Designing a nanobody against a DUF4128 protein

The binder covered a set of strands and neighbouring loops on a DUF4128 domain-containing protein from Methylorubrum extorquens, a surface that mixed exposed hydrophobic side chains with arginines and acidic residues. All structures and outcomes here were computed rather than measured, so any statement about binding is a prediction.

Target sequence: MSVDAAIQAALYEHLKRLTLPTALPLAPEGKSFDAGGKAYLRPAYLPAEASAPHIPFDGDAEHVGLYQISVFWPAGKGIADPLAVADAIRAHFARGTEFRLNGIDLRILREPSTLPAVQEPSWLQIPVRVPWWACVTADA

Starting nanobody: QVQLVESGGGLVRTGGSLRLSCAASGSSLSLDLVKWYRQAPGLQREWIATIFRDGSVRYASSVEGRFTGSRENEETVYLYLNNLEPEDTAVYYCEVIDVDTLESYWGQGTQVTVSS

Modelled complex:
């Protein structure tokens, strides 16, 4: 499994533990998804480009990036409910949250940001951006 | 316009200590994550430590126990180098990533030379 796949999997597993008063389905990354006109969440894995001109090293390594979780809400229903979902996502990925999966240590770097809503004909989208740091320990 | 400046390098004998600093100017850059690297001549750049906004630090195993990172304030972090050995001779760099844009900022580096 690639490092990117491992980090993405760790973020996704944490997202799956989100508890909402009314559960929302998660759109799979990179696959078609039919929401049937109902609210849903769409995660996107956004790793940083190589942050240094020359990174390859046989020792410990680290990675930085964003995990964007967009709240998709049916248009014309107001913004209060999807903002409450965005608030729950921000709390679930609160600054300093740490978790580990398959040799990846992950930490949430900063309180996630709720970005301006994007109004589409059928949907209101509220993006939430989660900045993360990950460390991969080199195996002998 | 953002600038990072490392300082505190120099020549020191084996067993000596130095304090490196990384300071940001230009005020719009968040220091949520400050990373220290070093690069010896002919070698690849090596990650050493990451200093988080809350002051906690993660270290590479090669330097754990000898180096200590700390945050002075929102614009300045330190890296304390203790029990230095000739193998620690390198140019030491700090890097900051703007977590909103994923843009990377580097300093010019500061030379550390450890003599027998």
């Amino acid at each position: 499994m690639s490092v990117d796949a491992a980090i993405q999997a760790a973020l996704y597993e944490h997202l799956k533990r989100l508890t909402l008063p009314t559960a929302l389905p998660l759109a799979p990354e990179g696959k078609s998804f039919d929401a049937g006109g109902k609210a849903y969440l769409r995660p996107a894995y956004l790793p940083a480009e190589a942050s240094a001109p020359h990174i390859p090293f046989d020792g410990d390594a680290e990675h930085v990036g964003l995990y964007q979780i967009s709240v998709f809400w049916p248009a014309g229903k107001g913004i209060a409910d999807p903002l409450a979902v965005a608030d729950a996502i921000r709390a679930h990925f609160a600054r300093g949250t740490e978790f580990r999966l398959n040799g990846i240590d992950l930490r949430i770097l900063r309180e996630p940001s709720t970005l301006p809503a994007v109004q589409e004909p059928s949907w209101l989208q509220i993006p939430v951006r989660v900045p993360w740091w990950a460390c991969v320990t080199a195996d002998a | 316009q953002v600038q990072l400046v490392e300082s505190g390098g120099g020549l020191v004998r084996t067993g000596g200590s130095l304090r490196l600093s990384c300071a940001a100017s230009g005020s719009s850059l968040s220091l949520d994550l400050v990373k220290w690297y070093r690069q010896a001549p002919g070698l690849q750049r090596e990650w050493i430590a990451t200093i988080f906004r809350d002051g906690s630090v993660r270290y590479a195993s090669s330097v754990e126990g000898r180096f200590t990172g700390s945050r002075e304030n929102e614009e300045t972090v330190y890296l304390y180098l203790n029990n230095l050995e000739p193998e620690d001779t390198a140019v030491y760099y700090c890097e900051v990533i703007d977590v909103d844009t994923l843009e990377s900022y580097w300093g010019q580096g500061t030379q550390v030379t450890v003599s027998s």

Residues are numbered sequentially along each chain, not by an antibody scheme. At the start, the binder's L33 and F52 lay against the target's L109 and W133, and its L102 rested on the target's A48, G65 and L66. Binder D32 and D100 formed salt bridges with target R110, binder D54 and S56 engaged target R107, and binder T50 hydrogen-bonded to target E62. Every change below was made in the binder, and each variant was built on and compared with the best design so far.

1. V99D, in CDR3, ranked about the same and was not kept. Like the valine, the aspartate lay against target L109 and R110, and it added a salt bridge to R110. Binder D100, however, gave up its own bridge to that arginine and paired with target R129. One acid seems to have replaced another for no net gain.

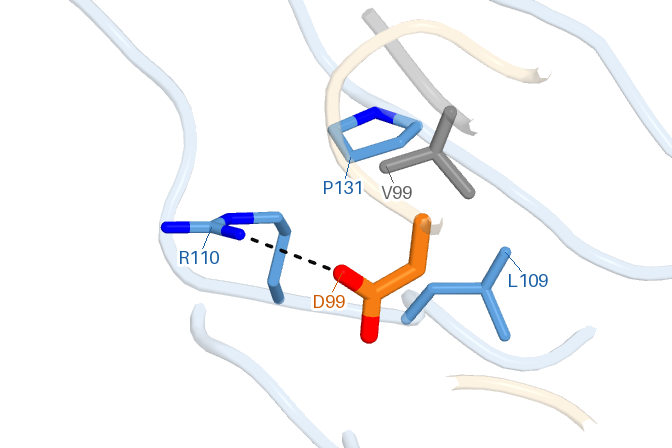
V99D is shown near target L109, R110 and P131, with the old side chain in gray, the new one in orange and target residues in blue. Here and below, any dashes link polar atoms that lie close in one sampled model; some don't hold up in repeat predictions, and the text doesn't count them.

2. D54F, in CDR2, was favored by the calculation and became the best design so far. The aspartate's salt bridge to target R107 gave way to a ring resting on target R95 and G96. A glycine leaves its backbone exposed, which can suit a flat side chain. The pose also shifted, and binder T50 and R58 settled against target E62, so the gain may not have come from the ring's own contacts.

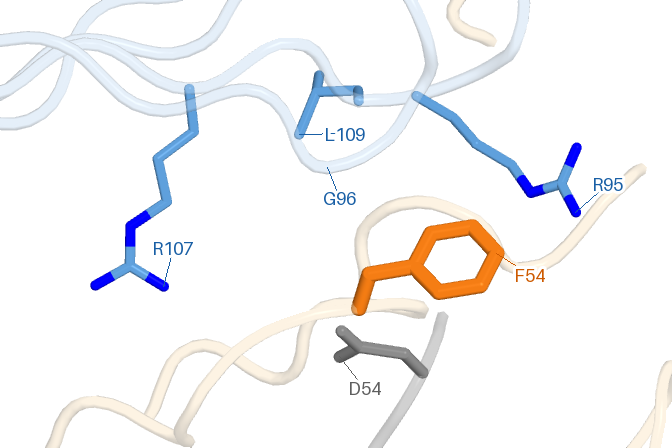
D54F is shown with target R95, G96, R107 and L109.

3. L31D in CDR1 and R53M in CDR2 together ranked better, and both were carried forward. Position 31 had no consistent target contact before or after. M53 lay against target L109, whereas the arginine had held no stable contact, and binder D32 lost its salt bridge to target R110. Added hydrophobic contact and a more negative binder facing an arginine-rich patch could both have helped, so neither change can take the credit alone.

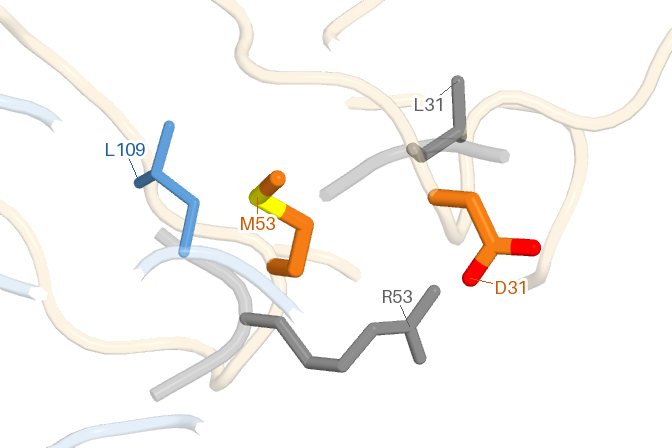
R53M and L31D are shown with target L109.

4. R58K, in CDR2, was strongly disfavored and was discarded. The arginine had lain against target W133 and E62 and formed a salt bridge with the latter. Lysine kept only the W133 contact, and the pose moved. Although the charge was preserved, the reach and broad, flat end of arginine probably suited this pair of neighbours better.

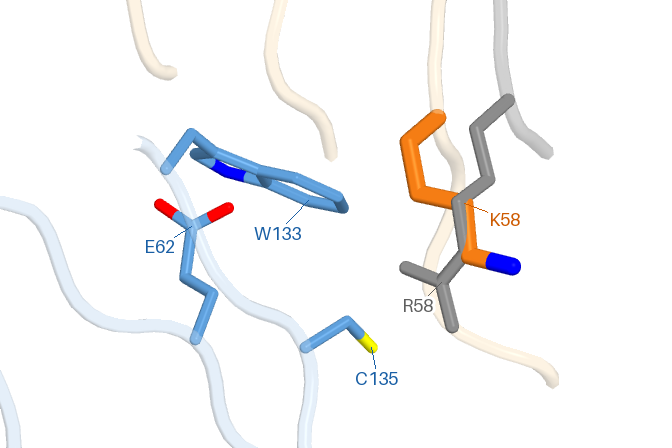
R58K is shown with target E62, W133 and C135.

5. F54D, a reversal of the earlier change, ranked level with the best design so far, and F54 stayed. The aspartate left target R95 and G96 and regained its salt bridge to target R107, while the pose shifted and binder R58 lost its bridge to target E62. With D31 and M53 present, the ring's earlier advantage was no longer evident: the value of a change can depend on its background.

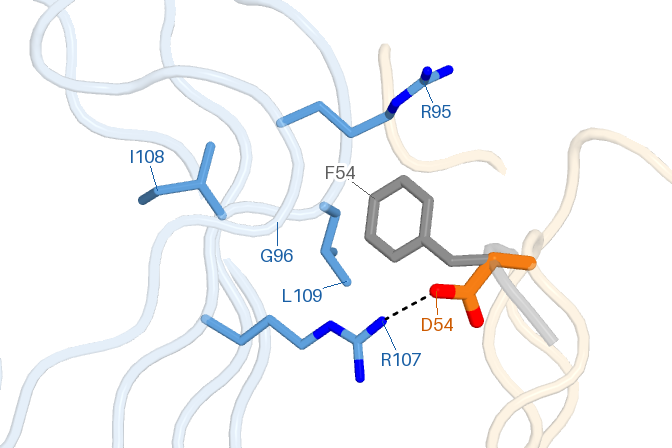
F54D is shown with target R95, G96, R107, I108 and L109.

6. M53V ranked worse and was dropped. Methionine had rested against target L109, which the shorter, branched valine only grazed. New contacts from binder framework residues Y37 and Q44 to target I55 and P56 did not compensate. Position 53 apparently needed length as well as hydrophobic character.

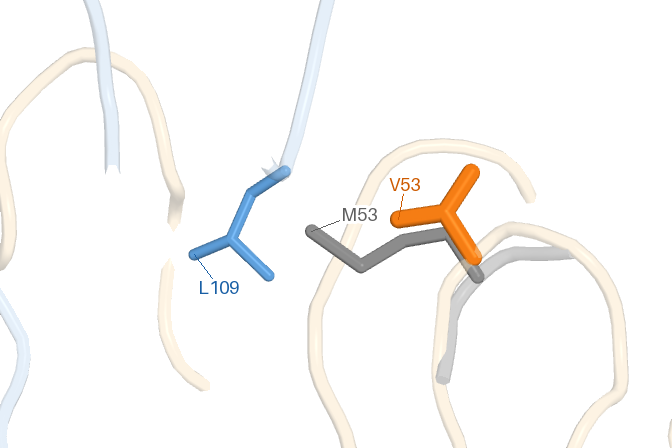
M53V is shown with target L109.

7. F54Y with the CDR3 change E95F left the ranking essentially unchanged, and neither was kept. The tyrosine only brushed target R95, R107, I108 and L109, where phenylalanine had sat against R95 and G96. Binder F95 reached target A52, whereas the glutamate had no regular partner. A loss at one site may have offset a gain at the other, or both may have mattered little.

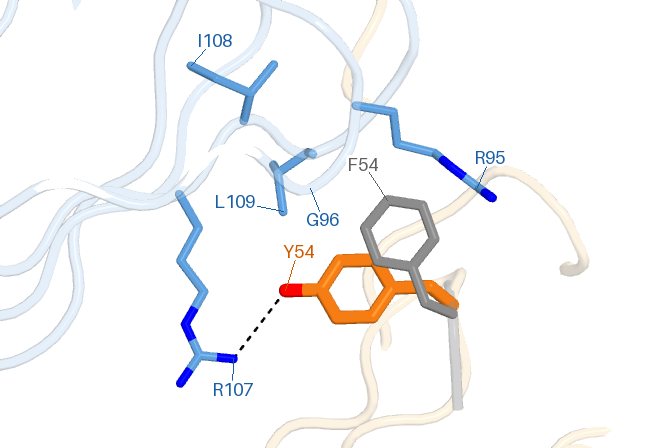
F54Y is shown with target R95, G96, R107, I108 and L109.

8. E95D was heavily disfavored by the calculation and was set aside. Binder E95 had no lasting target contact, and the aspartate merely skimmed target A52. Elsewhere, binder R58 lost its salt bridge to target E62, but that had also happened without penalty in variant 5. The contacts did not explain so large a drop.

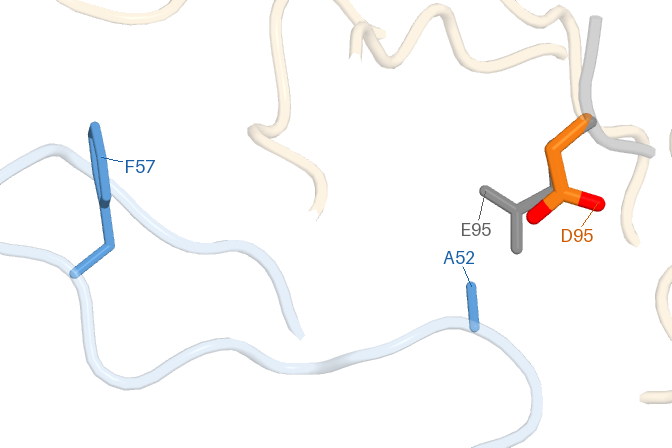
E95D is shown with target A52 and F57.

9. T50H and S56D, both in CDR2, ranked far worse and were rejected. Binder T50 had hydrogen-bonded to target E62, and binder S56 to target R107. The variant could not be placed reliably on the target, so its contacts were unknown. A bulky histidine might have crowded the space beside E62, but the two changes were not tested separately.

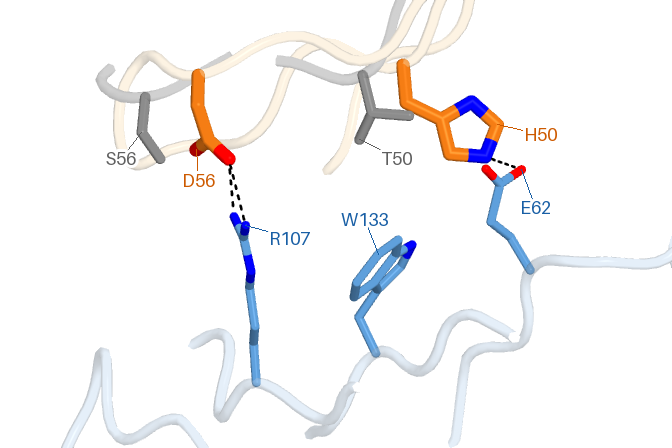
T50H and S56D are shown with target E62, R107 and W133.

10. S56Q made no appreciable difference to the ranking, so serine remained. Glutamine hydrogen-bonded to target R107 just as serine had. The position evidently had room for a longer neutral, polar side chain that preserved this bond.

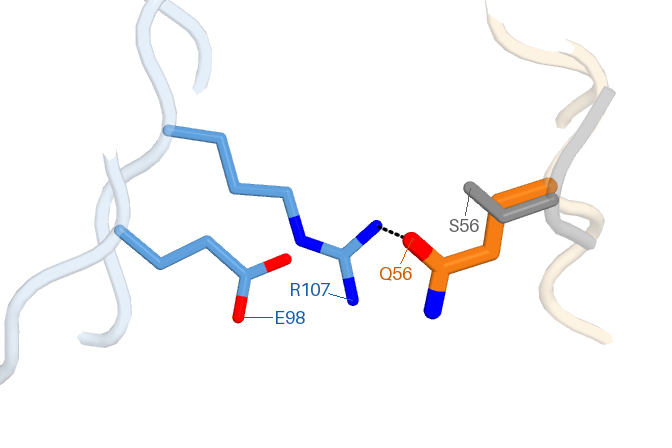
S56Q is shown with target E98 and R107.

11. F54Y, this time with S104D in CDR3, ranked about the same and was not adopted. The tyrosine again lost the close fit to target R95 and G96, making only light contact with E98, R107, I108 and L109. Binder S104 had just grazed target S51, and the aspartate found no steady partner. Both variants containing Y54 thus suggested that it was tolerated.

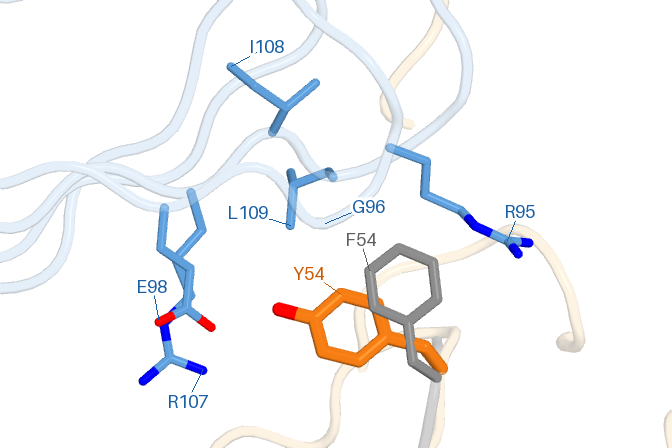
F54Y is shown with target R95, G96, E98, R107, I108 and L109.

12. F52Q in CDR2 with S104Y was strongly disfavored, and both were discarded. Binder F52 had nestled among target R107, L109 and W133, while binder S104 lay at the fringe near target S51. No dependable model of the complex emerged. Replacing a central ring with a polar amide was the likelier cause, although a clash from the new tyrosine could not be excluded.

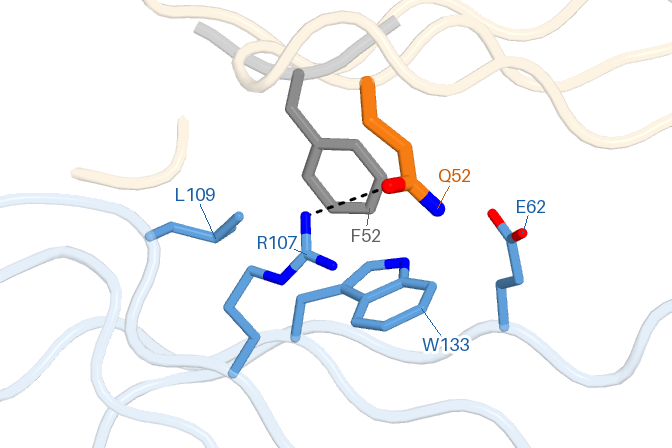
F52Q is shown with target E62, R107, L109 and W133.

13. R58Y ranked much worse, and arginine was retained. The tyrosine lay against target D105, W133 and C135 and hydrogen-bonded to D105, but it lost the contact and salt bridge with target E62. As with lysine, touching W133 was not enough, which suggested that arginine's value lay in engaging E62 and W133 together.

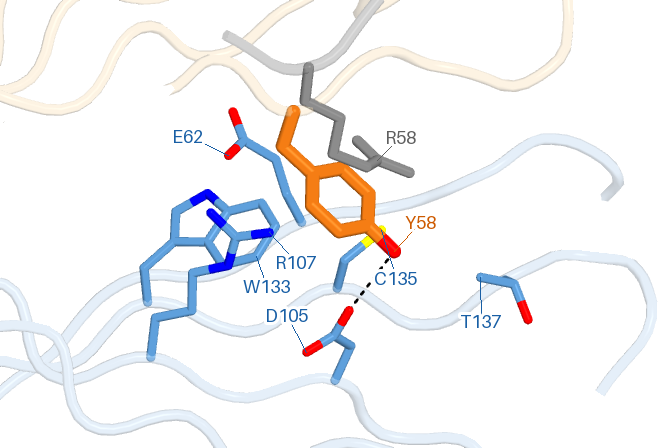
R58Y is shown with target E62, D105, R107, W133, C135 and T137.

14. F54G with the CDR3 change D100S was disfavored and went no further. Glycine kept none of the ring's contact with target R95 and G96, and serine reduced the salt bridge with target R110 to a hydrogen bond. Unlike aspartate or tyrosine at 54, glycine offered nothing in exchange and may have loosened the loop. Either change could have contributed.

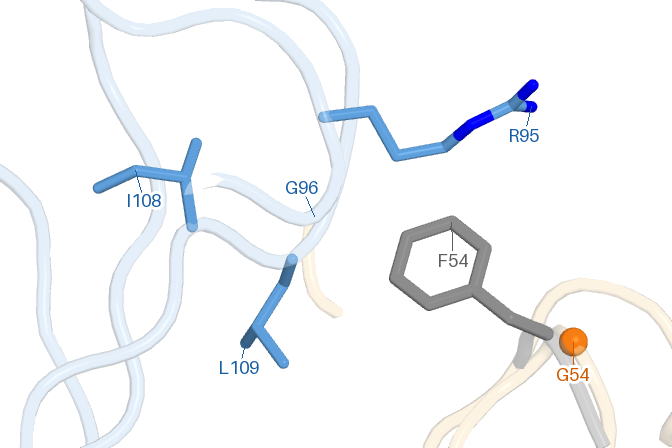
F54G is shown with target R95, G96, I108 and L109.

15. V99P ranked better and was carried forward into a new best design so far. Proline stayed against target L109 and R110 but lost the valine's contact with target P131. The gains appeared in CDR1, where binder D31 now formed salt bridges with target R95 and R110 and a backbone hydrogen bond to R110. Proline restricts the backbone, as valine and aspartate do far less, and it may have held CDR3 in a shape that let D31 engage.

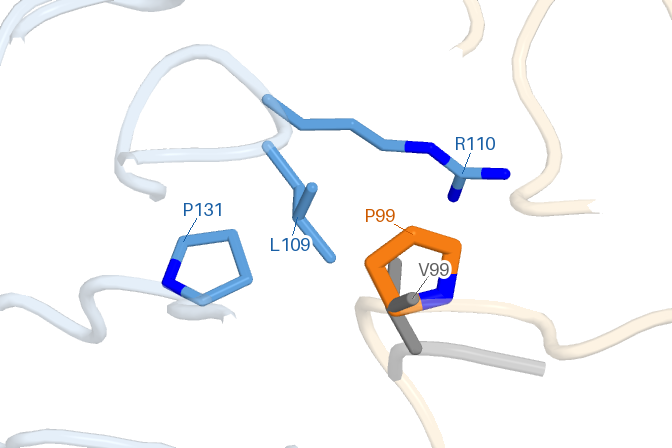
V99P is shown with target L109, R110 and P131.

16. F52W, the only change in its variant, ranked far worse and was not kept. Phenylalanine had fitted among target R107, L109 and W133, but with tryptophan the binder's position became uncertain. Since the replacement was also aromatic, the site seemed to select for size and shape as well as for a nonpolar ring.

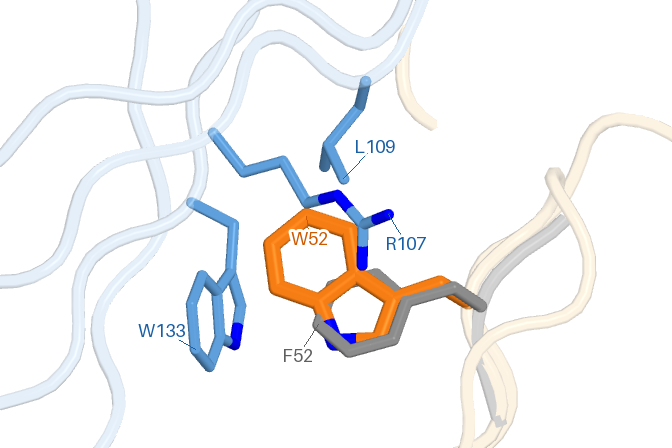
F52W is shown with target R107, L109 and W133, with the variant laid onto the earlier design's pose.

17. F52R with L102N in CDR3 was heavily disfavored and was dropped. Binder F52 had contacted target R107, L109 and W133, and binder L102 had covered target A48, V64, G65 and L66. The calculation found no trustworthy arrangement for the variant. Both hydrophobic contacts had been given polar side chains, one bringing a positive charge near R107, and their effects could not be separated.

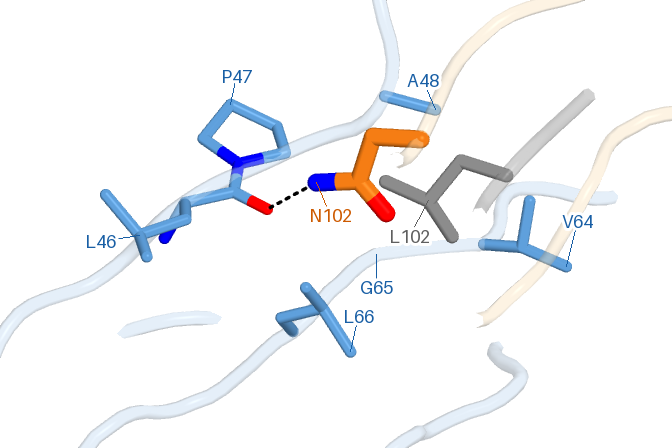
L102N is shown with target L46, P47, A48, V64, G65 and L66.

18. D31Y and L33Y, both in CDR1, ranked far worse and were rejected. Binder D31 had formed salt bridges with target R95 and R110, and binder L33 had lain against target L109. Again the binder could not be positioned with confidence. Lost charge pairing, crowding by the larger rings, or both could have been responsible.

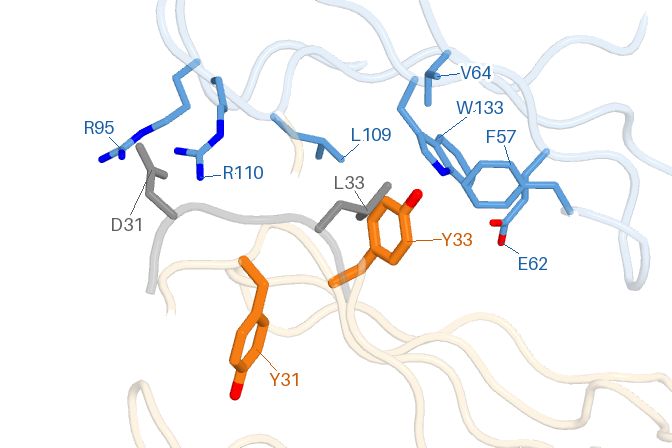
L33Y and D31Y are shown with target F57, E62, V64, R95, L109, R110 and W133.

The best design overall was variant 15, carrying L31D, R53M, D54F and V99P. It ranked far better than the starting nanobody, and its interface was predicted with confidence.

Final sequence: QVQLVESGGGLVRTGGSLRLSCAASGSSLSDDLVKWYRQAPGLQREWIATIFMFGSVRYASSVEGRFTGSRENEETVYLYLNNLEPEDTAVYYCEVIDPDTLESYWGQGTQVTVSS

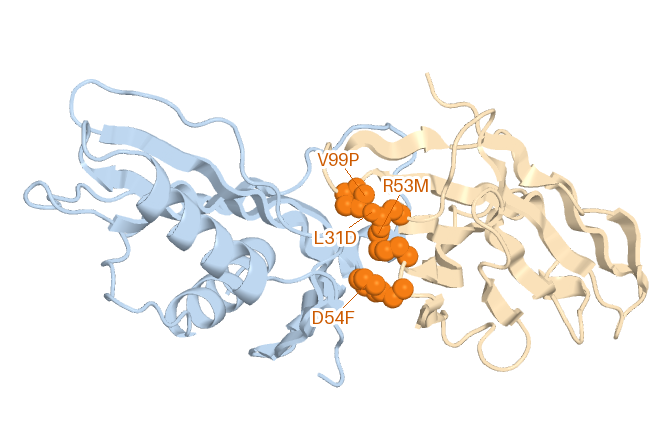
The whole final complex is shown with the target in pale blue, the binder in pale orange and the side chains that differ from the start as orange spheres.

The predictions favored a closely fitted hydrophobic centre over target L109 and W133. Phenylalanine suited binder position 52, and a long nonpolar side chain such as methionine suited 53. Binder L33 also met target L109, and binder L102 covered the patch around target V64 and L66, though neither was changed alone.

Around this centre, the calculations favored complementary charges. The binder's D31, D32, D98 and D100 surrounded target R110, with D31 also reaching target R95 and proline preferred at binder position 99. Target E62 paired with binder R58 and K35 and accepted a hydrogen bond from binder T50. Binder position 56 took serine or glutamine to bond with target R107, while 54 was permissive, with phenylalanine retained and aspartate or tyrosine tolerated.

The changes to avoid in the binder, on these predictions, were replacing F52 or R58 even with close relatives, shortening M53 to valine, and shortening E95 to aspartate. Paired changes that added bulk at 33 or 50, or stripped the acid from 31 or 100, were also disfavored, with less certainty about which change was responsible.